A tyrosine on a helix of the target, a DUF3168 domain-containing protein from Rhodobacterales, sits amid the site considered here, with a methionine and an aspartate close by and loops alongside. The binder is a nanobody, numbered sequentially along its chain. All structures and binding effects here are computed predictions, and none was measured in a laboratory.

Target: MSYATSAALQMAIYDALQSDSAVSSVLSGHIYDALPSGSLPAIYALIGTEEARDRSDKTHSATLYLVTIRVISESAGFVGAKQAAGAICDAILGSNMVMTRGAISGCWFDRAYARSLKSGGREVSLRFRFHVDDRAITTV

Starting nanobody: QVQLVESGGGLVQAGGSLRLSCAASGFIFSYHTMYWYRQAPGKEREWVAAIMPTSGAAEYADSVKGRFTISRDNAKNTVYLQMNSLKPEDTAVYYCYVLKGRPYWGQGTQVTVSA

In silico complex, binder last:
Amino acid sequence: MSYATSAALQMAIYDALQSDSAVSSVLSGHIYDALPSGSLPAIYALIGTEEARDRSDKTHSATLYLVTIRVISESAGFVGAKQAAGAICDAILGSNMVMTRGAISGCWFDRAYARSLKSGGREVSLRFRFHVDDRAITTV
Amino acid sequence: QVQLVESGGGLVQAGGSLRLSCAASGFIFSYHTMYWYRQAPGKEREWVAAIMPTSGAAEYADSVKGRFTISRDNAKNTVYLQMNSLKPEDTAVYYCYVLKGRPYWGQGTQVTVSA
């Protein structure tokens, strides 16, 4: 198992979301890999937690990544957050993401949940599965 | 209209330093990861470095780690590449790159490192 493709995957996901017109229409570019200092926008997406599991065989390095993307909205209803989450799903599942290292060989929706926040806002949390091959058996 | 303009290339002796700049326009610079690529004569274009907009997290190709530093100034819409301890193998045309719906490349700046 290799975690060497993790940063490349995060950049590819970020680029795919910022490049998508439907996502841009709903989020206005408010997509983060780390929360900015200061006040937050009324709606945004955060590329959040990641889990990595080995999928290597005898000749190829491969990793399964479980990546969470959170949509956070200050609105009292779920429609805005769910619209953004739907656009994110379409962008992730419909794009041909190119990585600086490694290659995505599979991408699937895993699960979602929606919840109310203590602040009075809403969260929709999406998790995707990425099967990533690293052709270079590291060290090449 | 997306435009990327590199500058700062030149001739330098091995062990020397150069700082490249890329001035960007025609898009919201602070939304996008910025990249440096390079292409040596007779070789394919290869990735060198990338910097994310919000976290400022930077990633490097193994061949340049510890010698090159990418940085950005969102107020000036400019990305930089500080290249230290230069080797003849670093000789290439260096390109600024952004993905915004489709790939956009600058015209490149020549870096030549003499032995």

At the start, the binder's CDR1 meets target Y14, D15 and Q18. CDR2 spans target M11, Y14 and the loop residues Y32 and D33, while CDR3 reaches target S19. Each step applies one or two swaps to the incumbent, the best design so far.

## Step 1: Y31N and T33I

With Y31N and T33I in CDR1, the complex is predicted to form far more readily. Binder N31 keeps the backbone hydrogen bonds to target Y14 and Q18 but gives up the tyrosine's contacts with S28 and G29. Binder position 33 trades a hydrogen bond to target D15 for packing against M11 and Y14, plausibly a good home for a hydrocarbon side chain. Binder L99 also settles against D15, while M52 leaves M11. Neither swap can be credited alone, and both carry forward.

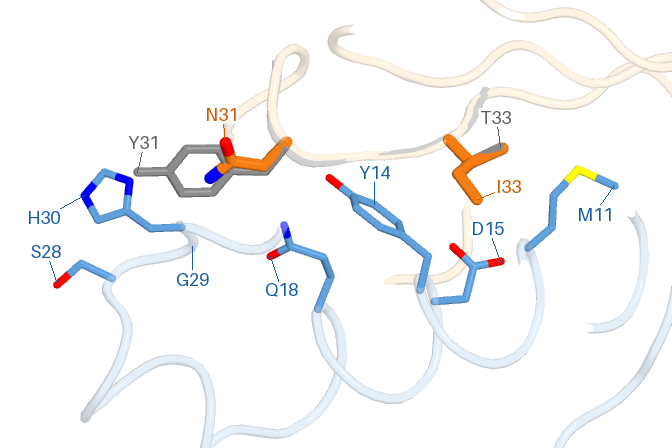
Y31N and T33I near target M11, Y14, D15 and Q18, with old side chains gray, new ones orange and target residues blue. Dashes in these pictures mark polar contacts in a single prediction; the text counts only contacts that most of the models share.

## Step 2: I33Y

Against the incumbent, I33Y is predicted to make a much poorer binder. The variant cannot be placed reliably, so its contacts are unknown. A tyrosine may be too large for the space isoleucine fills against target M11 and Y14. I33 stays.

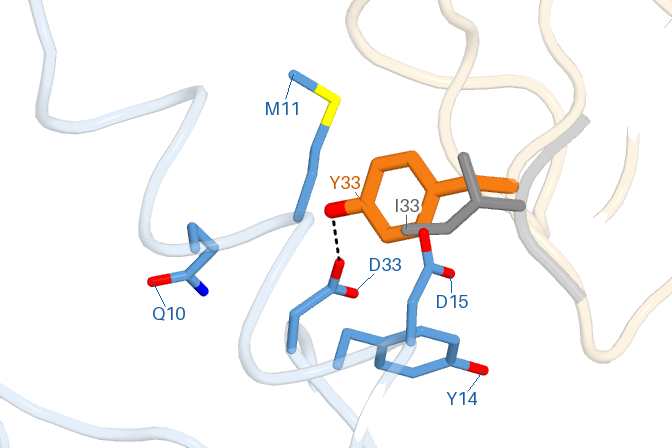
I33Y with target M11, Y14 and D15.

## Step 3: K100S

K100S, in CDR3, brings essentially no change in predicted binding. Lysine and serine both just graze target S19, which suggests that the lysine's length and charge contribute little. The incumbent keeps K100.

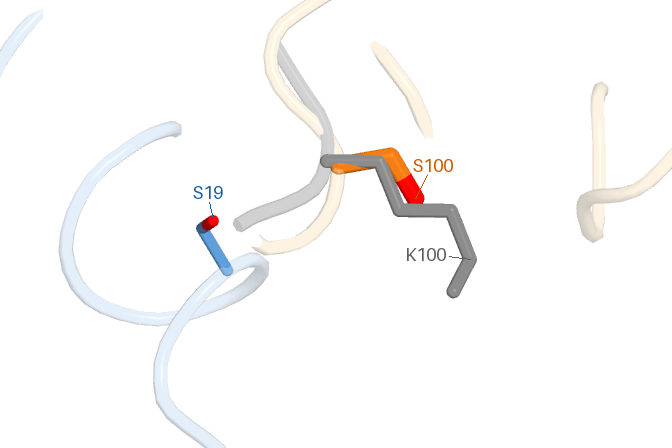
K100S beside target S19.

## Step 4: Y35W and L99I

The variant with Y35W in CDR1 and L99I in CDR3 is predicted to bind far less tightly than the incumbent. Tryptophan still rests against target T100 but loses the tyrosine's hydrogen bond and packing with D15. Binder I99 only brushes D15 and S19, where leucine offered packing and a backbone hydrogen bond, respectively. Binder I33 picks up contact with D15, evidently too little to compensate. Either swap could be responsible, and both are dropped.

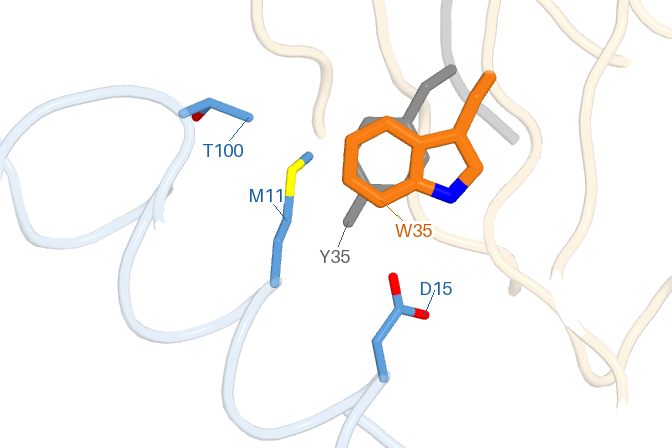
Y35W with target M11, D15 and T100.

## Step 5: I33V

If I33V is applied, binding is expected to fall sharply. Valine, one carbon shorter, touches target Y14 and D15 but no longer M11, although binder M52 regains that contact. Together with the tyrosine result, this suggests a close fit, in which isoleucine reaches the methionine without crowding the site. I33 stays.

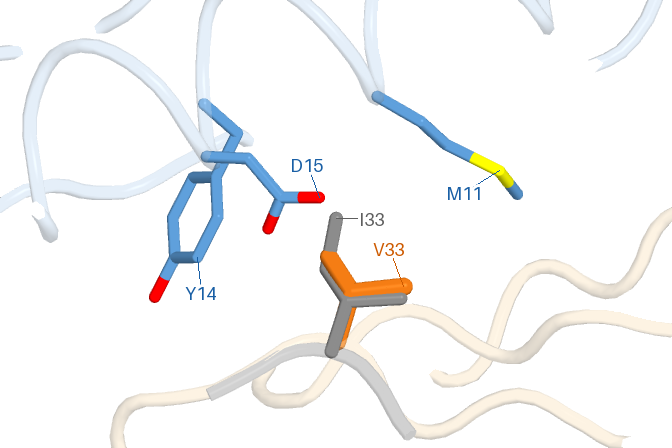
I33V with target M11, Y14 and D15.

## Step 6: Y35D

The prediction places Y35D far below the incumbent. The short aspartate loses the hydrogen bond and packing with target D15 and hardly reaches T100. It also brings a negative charge toward an acidic residue, while binder K65 ends up near the like-charged target R101. Contacts gained by binder M52 and S55 do not make up the loss. As a lone swap, this shows that the tyrosine matters in the model, and Y35 stays.

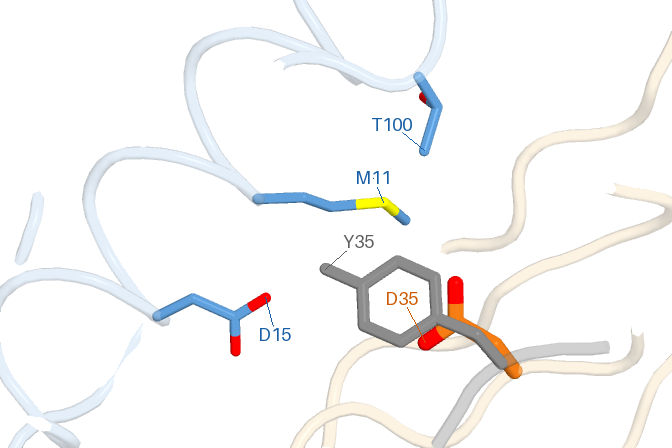
Y35D with target M11, D15 and T100.

## Step 7: P53K

With P53K in CDR2, the complex is predicted to form far less readily. The incumbent's proline lies against target Y14, and the lysine variant yields no dependable arrangement. A flexible, charged chain may replace that compact contact poorly, or the loop may need proline's rigidity. P53 stays.

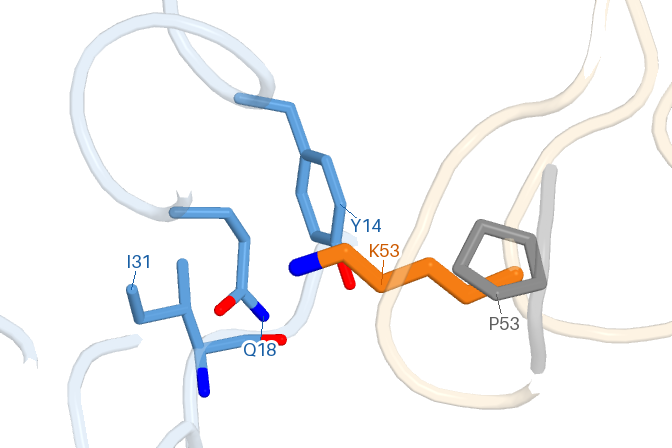
P53K, with the variant laid onto the earlier design's pose, near target Y14, Q18 and I31.

## Step 8: Y35E and L99I

Y35E and L99I together are predicted to leave a much poorer binder, with no trustworthy pose to inspect. Glutamate would face acidic target D15 without the tyrosine's hydroxyl donor, but L99I could share the blame. Neither carries forward.

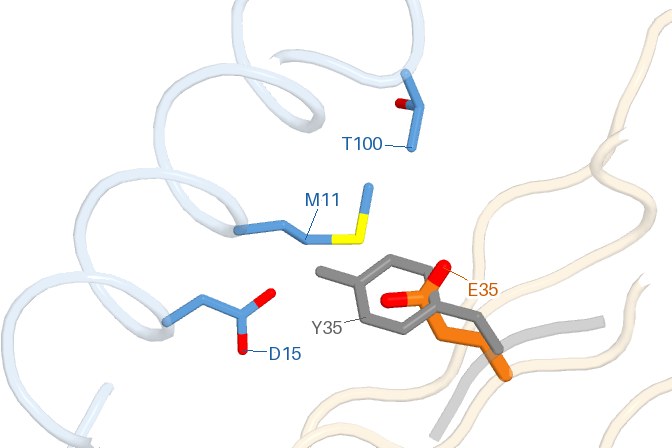
Y35E with target M11, D15 and T100.

## Step 9: S55G and G101S

S55G in CDR2 with G101S in CDR3 gives worse predicted binding. Binder S55 only skims target D33 in this comparison, and glycine makes no lasting contact. Binder S101 loses the backbone hydrogen bond that glycine makes to target S19, perhaps because glycine permits a backbone shape that serine disfavors. The effects cannot be separated, and the incumbent stands.

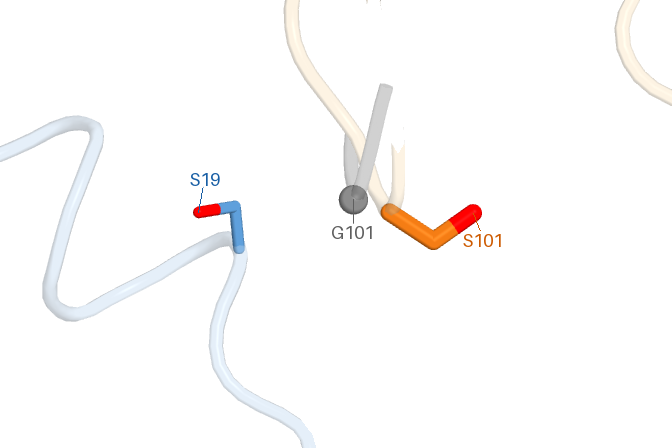
G101S beside target S19.

## Step 10: T54I

The T54I variant, altered in CDR2, is predicted to bind about as tightly as the incumbent. Both side chains lean on target P36, so exchanging a hydroxyl for more hydrocarbon adds no new partner. The swap is not adopted.

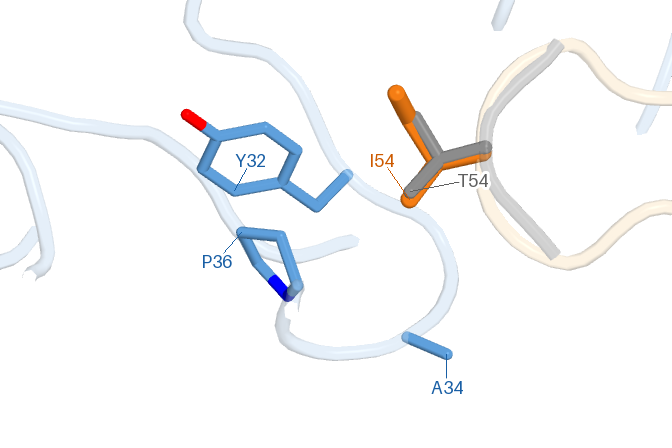
T54I with target Y32, A34 and P36.

## Step 11: N31S and Y35T

If N31S and Y35T are applied in CDR1, predicted binding drops steeply, and the pose is too uncertain to read. Binder N31 bonds to target Y14 and Q18 through backbone, which serine could in principle preserve. Threonine is probably too short to bridge target D15 and T100 as Y35 does. That makes Y35T the likelier cause, though neither swap is isolated. Both are dropped.

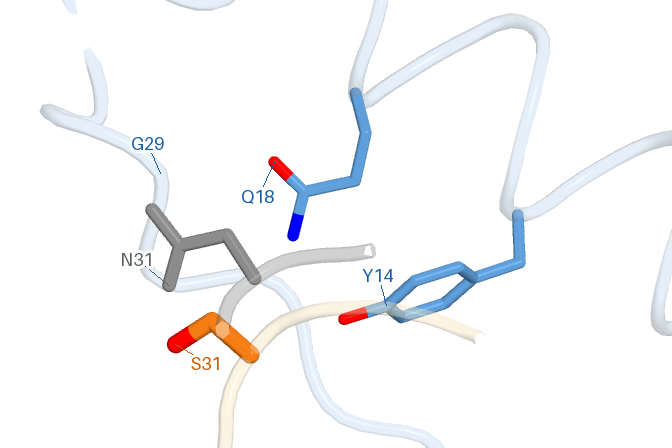
N31S with target Y14, Q18 and G29.

## Step 12: T54W

T54W ranks above the incumbent in predicted binding. Where threonine touches only target P36, tryptophan lies against Y14, Y32 and P36. It also hydrogen-bonds to Y14 and the backbone of target I31, and makes a backbone hydrogen bond with D33. Binder M52 regains M11, and S55 gains a backbone bond to D33. Since isoleucine made no difference, the benefit probably comes from the broad ring and its NH donor rather than hydrophobicity alone. W54 carries forward.

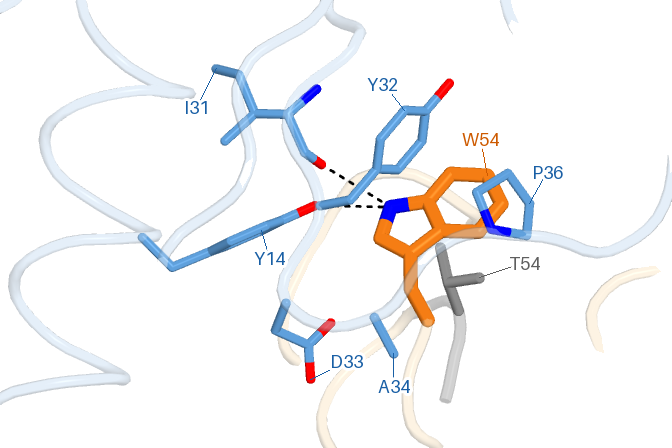
T54W with target Y14, I31, Y32, D33 and P36.

## Step 13: S55D

With S55D, the complex is predicted to form far less readily. Serine now holds target D33 through backbone and side-chain hydrogen bonds, whereas aspartate keeps no stable contact and may be repelled. Binder W54 gains contacts with D33, but A50 loses M11, and M52 loses Y14 and D33. S55 stays.

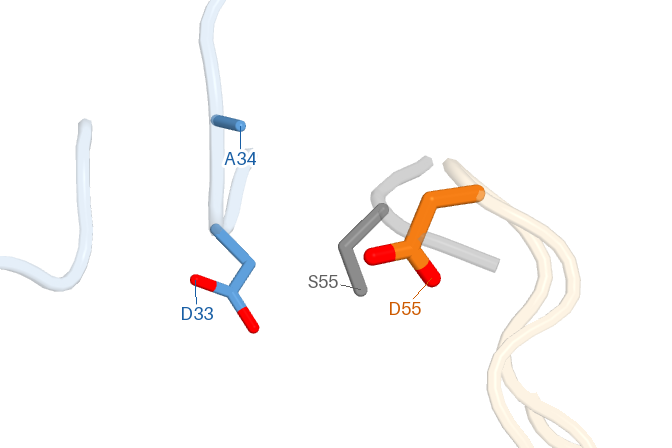
S55D with target D33 and A34.

## Step 14: S30R

Against the incumbent, S30R in CDR1 is predicted to make a better binder. Neither serine nor arginine touches the target consistently, and binder W54 loses its packing against Y14, so the contacts do not explain the gain. R30 carries forward.

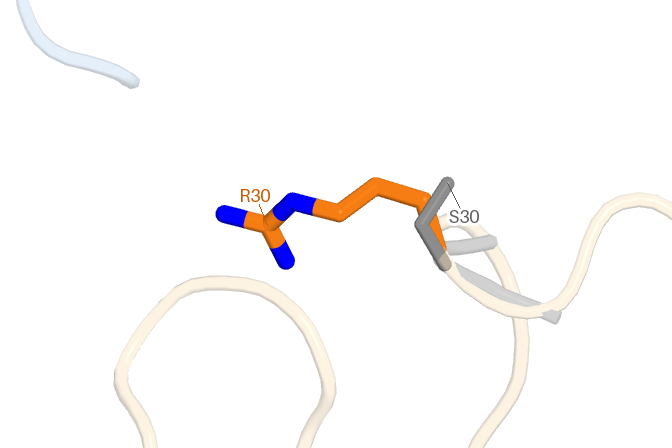
S30R, with no target residue close enough to be drawn.

## Step 15: S55R

S55R gives far worse predicted binding. Although opposite in charge to target D33, arginine loses serine's hydrogen bonds and finds no stable partner. Binder A50 and M52 lose the same contacts as with S55D, despite added packing by Y35 and W54. With both charges faring badly, serine's small size and hydroxyl seem to be what counts. S55 stays.

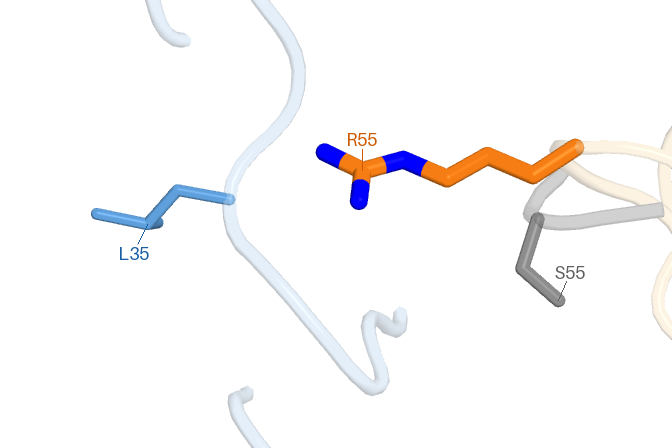
S55R near target L35, with the old binder laid onto the new pose.

## What the target wants

The best design is that of step 14, carrying S30R, Y31N, T33I and T54W. It is predicted to bind far better than the start, with a confidently modelled interface.

Final nanobody: QVQLVESGGGLVQAGGSLRLSCAASGFIFRNHIMYWYRQAPGKEREWVAAIMPWSGAAEYADSVKGRFTISRDNAKNTVYLQMNSLKPEDTAVYYCYVLKGRPYWGQGTQVTVSA

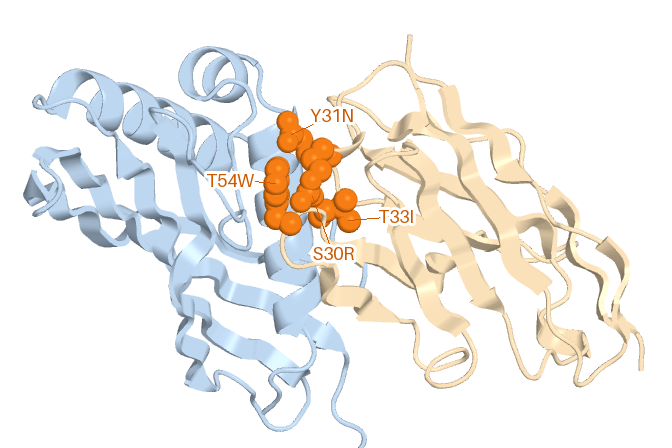
The final complex, with the target pale blue, the binder pale orange and side chains that differ from the start as orange spheres.

Along the target's helix, the predictions favor isoleucine at binder 33 against M11 and Y14, proline at 53 against Y14, and tyrosine at 35 to hydrogen-bond D15 while touching T100. At the target's loop, they favor tryptophan at binder 54 over Y32 and P36, and serine at 55 to hydrogen-bond D33.

Binder N31 and G101 supply backbone bonds and L99 covers D15, though none was changed alone. Binder W47, A50, M52 and E59 add packing but were never varied. Arginine at binder 30 is favored for unclear reasons, and position 100 tolerates serine.

The predictions argue against shrinking or enlarging binder I33, replacing Y35, putting lysine at 53, or placing either charge at 55.